The target is acylphosphatase from Deferribacter: MYKRLHAVVFGKVQGVGYRAFIYDKALSLGLKGFVKNLPDGTVEIEAEGDEIYLFQLLDKAKKGTPLTNVTNVDFKIYDDLKGYTTFKIAY

The starting binder is a 122-residue nanobody (VHH): QVQLQESGGGLVQAGGSLRLSCAASGTTISYYFTGWYRQAPGKEREFVATILNTGSTFYADSVKGRFTISRDNAKNTVYLQMNSLKPEDTAVYYCAVAGKVRRRPGSSTRYWGQGTQVTVSS

This is the structural model for those sequences.
């Protein structure tokens, strides 16, 4: 089922390659949307695609990489789509 | 041939508990995605809970803190423990397993059970 995920990632997640990591995973999962640093030090992820791949992206987002330290991920799944056609690192 | 059989539904008073089971054959429940969905009369099917092949669990906001998903790989069975049930939880509950379609990124192959009715009276 095609859905929209919105998530905010907390922890040591900026300046450590985290957005590039999310970008690569989202592309491999066929997801559309963006990943973006927020001014409060968190990372915002928005992704559209099949729910099973949205949850796989969330799992990767929680785990991160050895250079990151994810302490929490807040997320919601929505039925309304914004219609992304690509996945981008946003600024 | 993949078959999923839900059980454990029934009628329960508000505040009560039920434990749903989904026994799988023809596939391994730890493959990629195993989860529970529900559908109330006149509404679209909605996500309830999932357990991934990594063991990670995720829950819809409406059930967090009340429902727990688990699995027993030896019995090829996934469970949903439902506590503090509310009339709003009344629905047919479906077990699902899903895997990715190898040649179509972003697509999945899904298998559904027949469903089990849960009715929560006030």
């Amino acid at each position: 089922m095609y859905k929209r995920l919105h998530a905010v990632v907390f922890g040591k997640v900026q300046g450590v390659g985290y957005r590039a990591f999310i970008y690569d995973k989202a592309l491999s999962l066929g997801l559309k949307g963006f990943v973006k640093n927020l001014p409060d030090g968190t990372v915002e992820i928005e992704a559209e695609g099949d729910e099973i791949y949205l949850f796989q992206l969330l799992d990767k987002a929680k785990k991160g990489t050895p250079l990151t330290n994810v302490t929490n991920v807040d997320f919601k799944i929505y039925d309304d789509l914004k219609g992304y056609t690509t996945f981008k690192i946003a600024y | 041939q993949v078959q999923l059989q839900e059980s454990g539904g029934g009628l329960v008073q508000a505040g009560g508990s039920l434990r749903l089971s989904c026994a799988a054959s023809g596939t391994t429940i730890s493959y990629y995605f195993t989860g529970w969905y529900r559908q109330a009369p006149g509404k679209e099917r909605e996500f309830v809970a999932t357990i991934l092949n990594t063991g990670s669990t995720f829950y819809a906001d409406s059930v967090k803190g009340r429902f727990t998903i688990s699995r027993d790989n030896a019995k090829n069975t996934v469970y949903l423990q439902m506590n503090s049930l509310k009339p709003e939880d009344t629905a047919v509950y479906y077990c699902a397993v899903a895997g990715k379609v190898r040649r179509r990124p972003g697509s999945s192959t899904r298998y559904w059970g027949q469903g089990t009715q849960v009715t929560v009276s006030s």

The site centres on the target helix running from E51 to K63, where hydrophobic I52, Y53, F55 and L58 lie among polar residues such as Q56 and D59. Nearby are the loop residues M1 and D50 and a second helix bearing D24, S28 and L29.

Every structure here is a computed model, and every binding outcome a prediction rather than a measurement. Numbering is sequential along each chain, with no antibody scheme. Each step edits the current lead, the best binder so far.

## Step 1: R110Y

Can tyrosine replace R110, the CDR3 residue that forms a salt bridge with target D50? The edit is predicted to be tolerated, but brings no gain and is not kept. Y110 rests against D50 and hydrogen-bonds to both it and the target's M1 backbone, which may offset the lost charge pair.

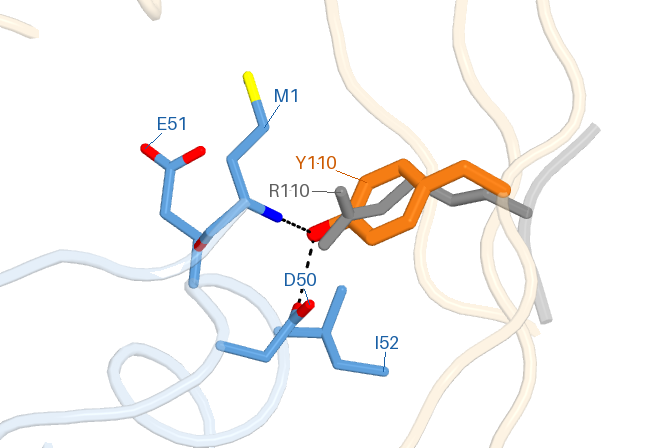
R110Y beside target M1, D50, E51 and I52, with the old side chain gray, the new one orange and target residues blue. Throughout, dashed lines are the polar contacts of just the one model drawn; a bond that most other predictions lack is treated as absent in the text.

## Step 2: F58K

In CDR2, F58 lies against target F55, L58, D59, K62 and F75. What happens with lysine there? The modelled interface deteriorates sharply, and no reliable pose emerges. A flexible, charged chain is probably a poor substitute for a ring on this largely hydrophobic patch.

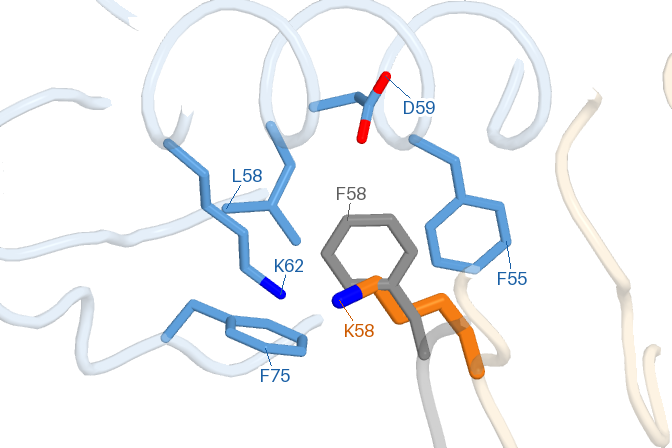
F58K with target F55, L58, D59, K62 and F75.

## Step 3: L52S

Does it matter if CDR2's L52, which touches target F55 and D59, shrinks to serine? This variant is predicted to bind worse. S52 only grazes D59, and several contacts rearrange elsewhere. Serine likely lacks the nonpolar bulk to cover the helix.

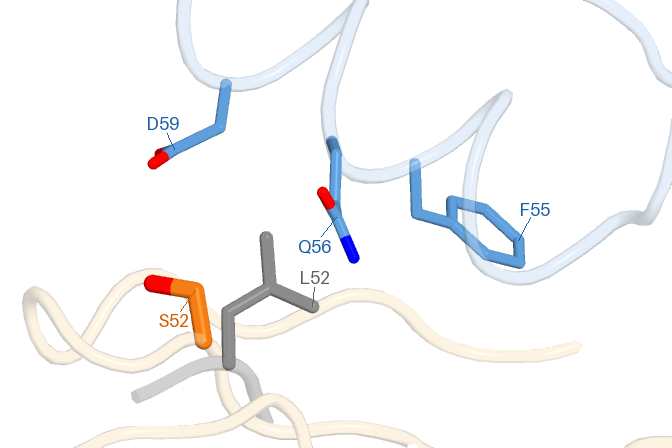
L52S with target F55, Q56 and D59.

## Step 4: Y32E

Y32 in CDR1 just brushes target Q56. What does glutamate do in its place? Predicted binding is essentially unchanged, so the starting design remains the current lead. E32 makes the same glancing contact, suggesting that this side chain contributes little here.

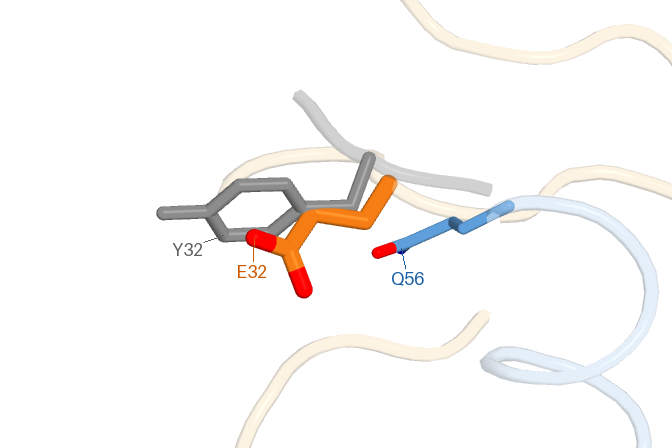
Y32E with target Q56.

## Step 5: F58Y

What if F58, the CDR2 ring on target F55, L58, D59, K62 and F75, gains a hydroxyl? The edit is predicted to be advantageous and enters the current lead. Y58 keeps that packing and adds a hydrogen bond to D59, the likely source of the gain. Elsewhere, binder Y32 meets target Y53, while the Y32 backbone and binder N53 hydrogen-bond to target Q56.

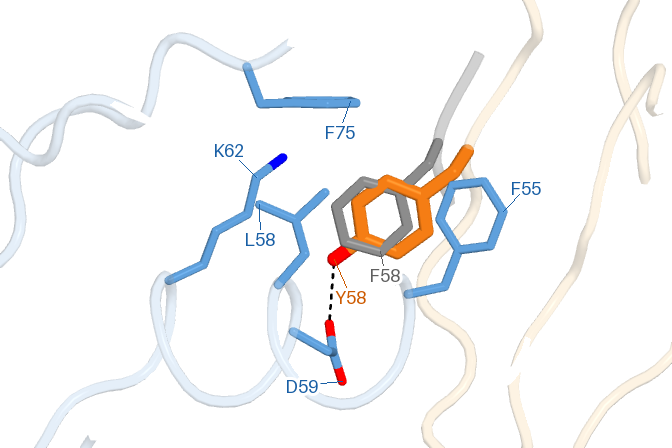
F58Y with target F55, L58, D59, K62 and F75.

## Step 6: G106V+S108A+R110K

In CDR3, G106 shares a backbone hydrogen bond with target L29, S108 hydrogen-bonds to target D50, and R110 pairs with D50 while touching target I52. How do valine, alanine and lysine fare at these positions? The modelled interface improves, and all three edits are carried forward.

K110 retains the salt bridge, V106 skims target S28, and A108 has no lasting contact. The binder also repositions: its F33 gains packing on target L29, Y53 and Q56, while its Y32 gives up contacts with I52, Y53 and Q56. This new seating may explain the gain, but no single edit can take the credit.

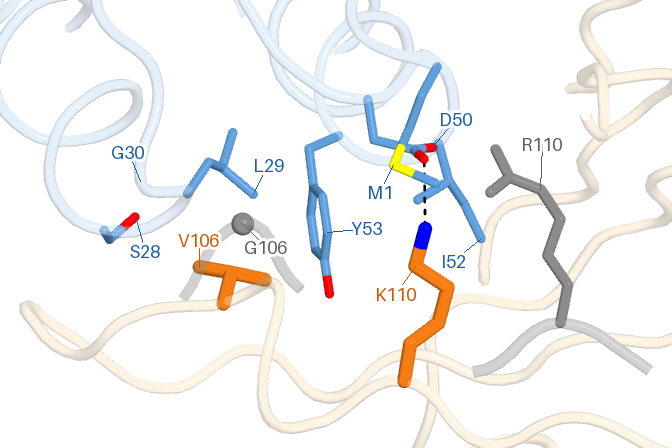
G106V+R110K with target residues including S28, L29, D50 and I52.

## Step 7: Y58F+K100S+S107V

Binder Y58 covers target F55, L58 and D59 and hydrogen-bonds to D59, whereas CDR3's K100 and S107 now have no stable partner. What comes of changing all three? The design is predicted to bind far worse. F58 still packs but cannot make the hydrogen bond, V107 grazes target Y53, and framework Y37 loses its packing on target D50. The missing hydroxyl plausibly contributes, though the edits are not separated here.

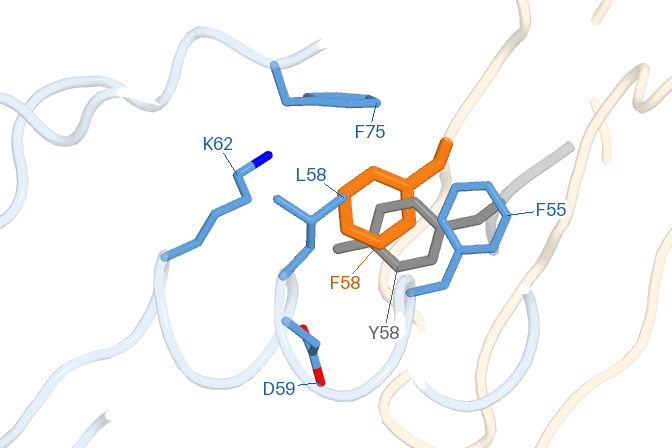
Y58F with target F55, L58, D59, K62 and F75.

## Step 8: S56Q+Y58G+A98F

CDR2's S56 and Y58 both hydrogen-bond to target D59, Y58 also covers F55 and L58, and CDR3's A98 sits on target I52 and Y53. Can glutamine, glycine and phenylalanine take over? By the model, this variant is much less likely to bind. It has no dependable pose from which to read contacts. Removing the ring at 58 and crowding position 98 are both plausible causes.

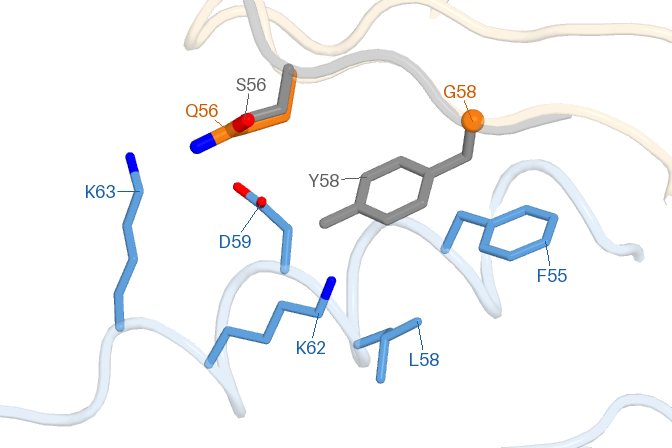
S56Q+Y58G laid onto the earlier design's pose, near target F55, L58 and D59.

## Step 9: K110W

How does tryptophan compare with K110, the CDR3 salt-bridge partner of target D50? It is predicted to be highly damaging. W110 hydrogen-bonds to D50 and lies against target D50 and E51, but the binder moves. Its Y37 gains target E51, and its F33 trades target L29, Y53 and Q56 for F55. A bulky neutral ring apparently cannot sustain the current lead's seating.

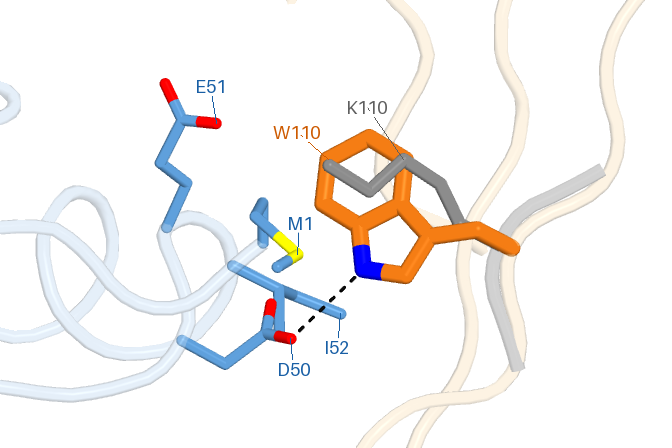
K110W near target M1, D50, E51 and I52, with the old binder laid onto the new pose.

## Step 10: Y58F

Binder Y58 rests on target F55, L58 and D59, with a hydrogen bond to D59. What if only its hydroxyl goes? The edit is predicted to weaken binding. F58 keeps the packing and reaches target K62 and F75, but the bond is gone and the pose changes, drawing binder F33 off target L29, Y53 and Q56. This supports a role for the hydroxyl, and suggests that the other edits added to the larger loss in step 7.

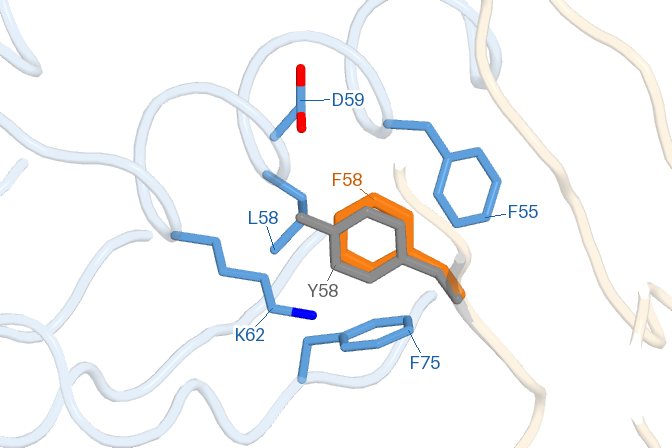
Y58F near target F55, L58 and D59, with the old binder laid onto the new pose.

## Step 11: T34R

T34 in CDR1 makes only slight contact with target I52. What does a long, charged arginine do here? The modelled interface deteriorates badly. R34 finds no steady partner, and the binder shifts, its F33 leaving target L29, Y53 and Q56 for F55. The effect may be indirect, with threonine helping to position the neighbouring ring.

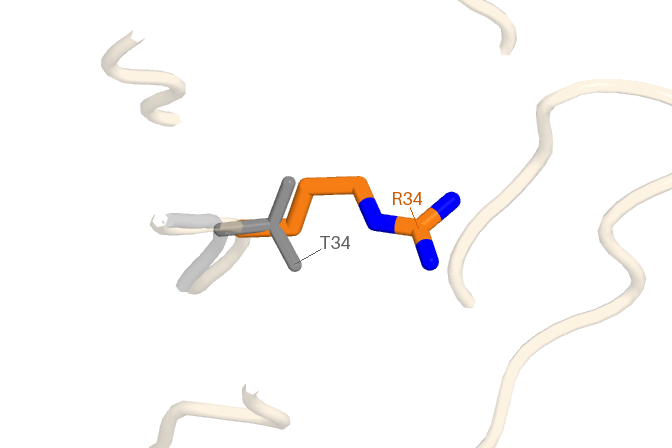
T34R with the old binder laid onto the new pose and no target residue close enough to draw.

## Step 12: S56R+Y58R+R102I

Binder S56 and Y58 hydrogen-bond to target D59, Y58 also lies on F55 and L58, and CDR3's R102 brushes target S28. What follows from two arginines near the aspartate, plus isoleucine at 102? Binding is predicted to be much weaker, and the model cannot place the binder with confidence. As with lysine and glycine at 58, losing the ring is a likely cause, although the other edits may contribute.

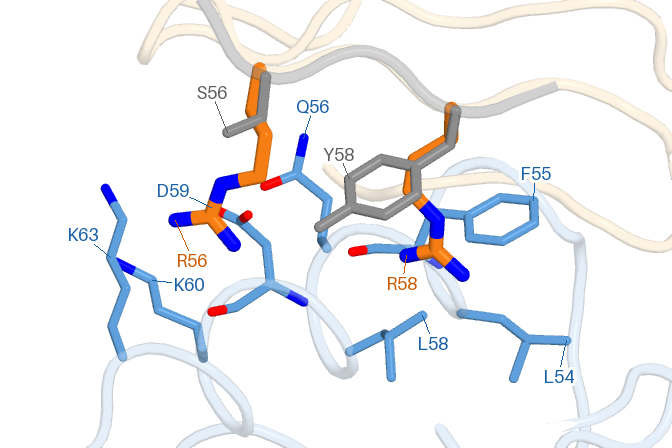
S56R+Y58R laid onto the earlier design's pose, near target F55, L58, D59 and K63.

## Step 13: A98I

CDR3's A98 nestles against target I52 and Y53. How does a larger hydrophobic residue fare? The variant is predicted to bind much worse. I98 touches the same pair, while binder T50 gains target I52 and binder Y58 loses target L58. These modest changes hardly explain so large a loss, though space at 98 may be tight.

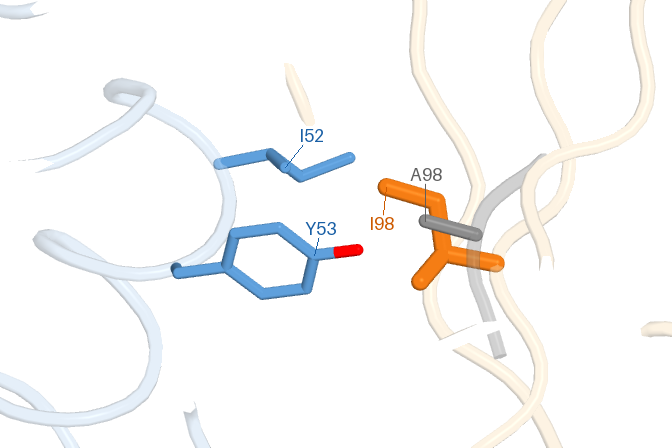
A98I with target I52 and Y53.

## Step 14: R103G

What happens when CDR3's R103, which forms a salt bridge with target D24, becomes glycine? The design is less likely to bind, by the model. G103 holds no lasting contact. Losing the side chain's reach to the second helix probably matters, and glycine may also loosen the loop.

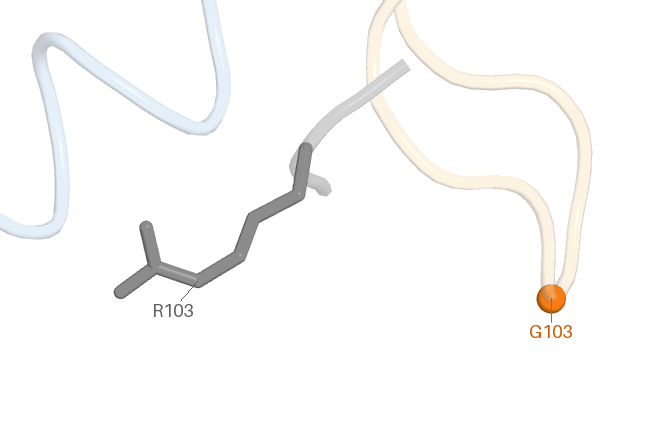
R103G with the old binder laid onto the new pose and no target residue close enough to draw.

## Step 15: T54N

T54 in CDR2 only skims target D59 and K63. Does asparagine change anything? It is predicted to strengthen binding, and T54N joins the current lead. N54 hydrogen-bonds to D59, alongside binder S56 and Y58. Its amide extends farther than threonine's hydroxyl, which probably brings a donor within range of the carboxylate.

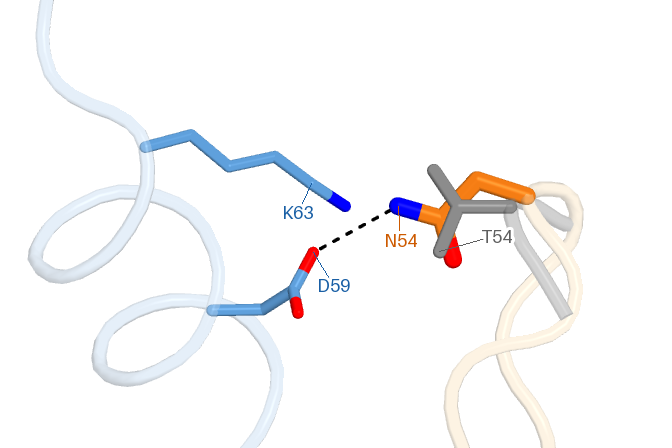
T54N with target D59 and K63.

## Step 16: F33I+T34G+Y58F

In CDR1, F33 contacts target L29, I52, Y53 and Q56, and T34 grazes I52. In CDR2, Y58 covers target F55 and L58 and bonds to D59. Can all three be made smaller? The combination is predicted to be severely damaging. I33 misses L29, G34 has no stable contact, and F58 loses both L58 and the D59 bond. Several losses likely add up.

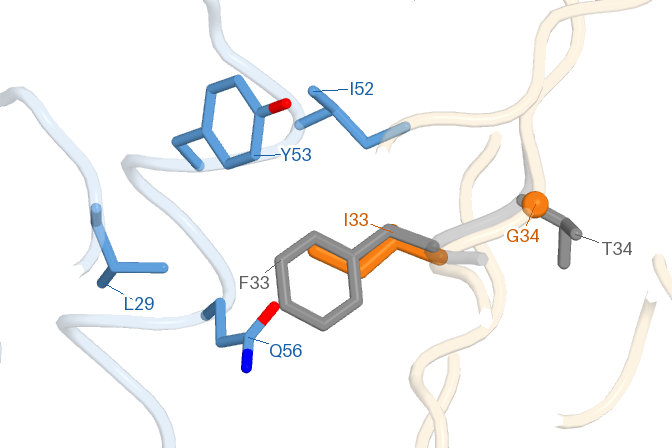
F33I+T34G with target L29, I52, Y53 and Q56.

## Step 17: K110Y

Can tyrosine stand in for CDR3's K110 and its salt bridge to target D50? The modelled interface deteriorates greatly. Y110 hydrogen-bonds to target D50 and the M1 backbone and touches I52, but the binder shifts and its F33 loses target L29, Y53 and Q56. Tyrosine may be tolerated in step 1 because the starting design does not have those F33 contacts to lose.

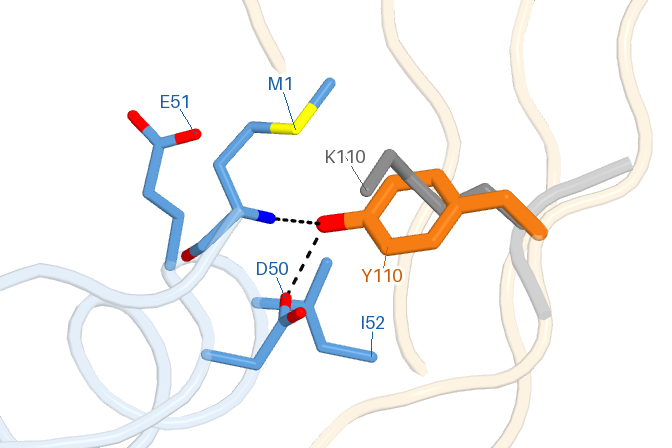
K110Y near target M1, D50, E51 and I52, with the old binder laid onto the new pose.

## Step 18: T34M+R103N+P105W

CDR1's T34 brushes target I52, while in CDR3, R103 now rests on target S28 and P105 skims target K32. What do methionine, asparagine and tryptophan bring? Together they are predicted to weaken binding. M34 still only grazes I52 and N103 loses steady contact, while W105 lies on target S28, L29 and Y53 and bonds to the S28 backbone. Losing R103, also unfavourable in step 14, may outweigh that added packing.

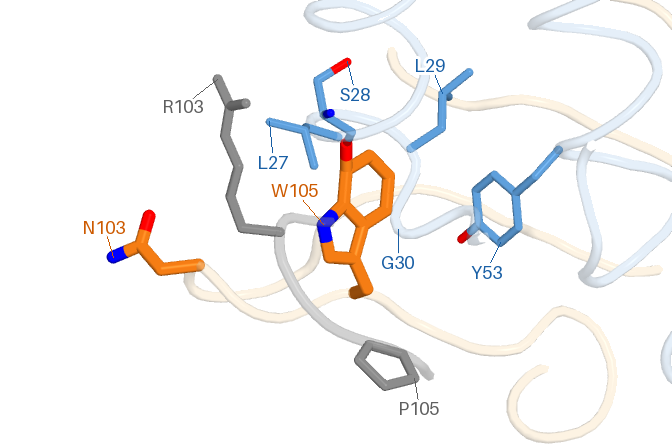
R103N+P105W near target S28, L29 and Y53, with the old binder laid onto the new pose.

## Step 19: F33I+Y58F+K110R

Binder F33 touches target L29, I52, Y53 and Q56, binder Y58 packs around target F55 and bonds to D59, and binder K110 pairs with target D50. How do three fairly conservative edits combine? The design is predicted to bind far worse. R110 keeps the salt bridge, but I33 loses L29 and Y53, and F58 lacks the D59 bond. The pose moves too, costing binder Y37 its hydrogen bond to D50. Similar chemistry seemingly does not preserve the fit, though each edit's share is unclear.

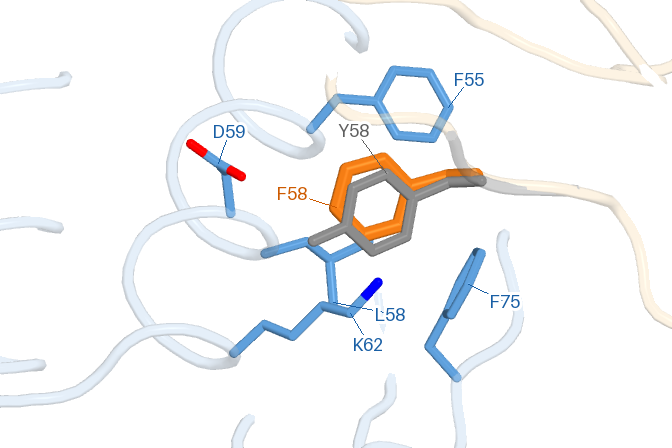
Y58F near target F55, L58 and D59, with the old binder laid onto the new pose.

## The final design

The best design, from step 15, carries T54N+F58Y+G106V+S108A+R110K. It is predicted to bind far better than the starting nanobody, and its interface is modelled with confidence.

Its sequence is: QVQLQESGGGLVQAGGSLRLSCAASGTTISYYFTGWYRQAPGKEREFVATILNNGSTYYADSVKGRFTISRDNAKNTVYLQMNSLKPEDTAVYYCAVAGKVRRRPVSATKYWGQGTQVTVSS

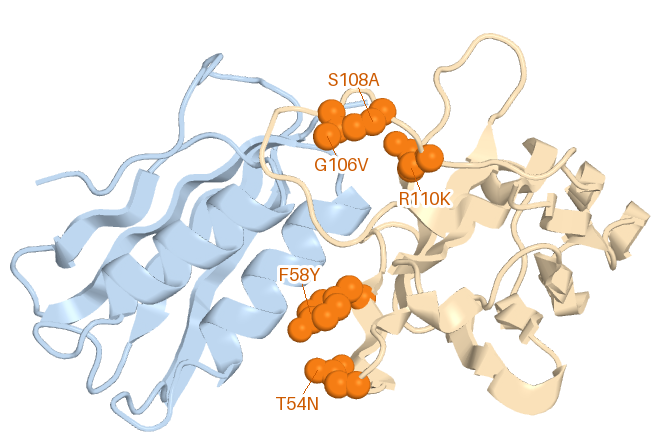
The whole final complex, with the target pale blue, the binder pale orange and side chains that differ from the start as orange spheres.

## What this target wants

In CDR2, the predictions favor neutral hydrogen-bond donors around target D59, supplied by N54, S56 and Y58. Tyrosine suits position 58 because it also lays a ring on target F55 and L58. Binder F47, T50 and L52 provide further packing along that helix.

Around target I52 and Y53, the models favor an aromatic F33 and a small A98 on the binder, with threonine retained at 34. Target D50 is best met in this pose by binder K110, supported by Y37, while binder R102 and R103 reach the second helix near target S28.

The predictions argue against removing the ring at binder position 58, shrinking L52 to serine, enlarging A98, placing arginine at 34 or giving up R103. Once F33 lies against target L29, Y53 and Q56, they also disfavor an aromatic residue at 110, even one that makes hydrogen bonds of its own.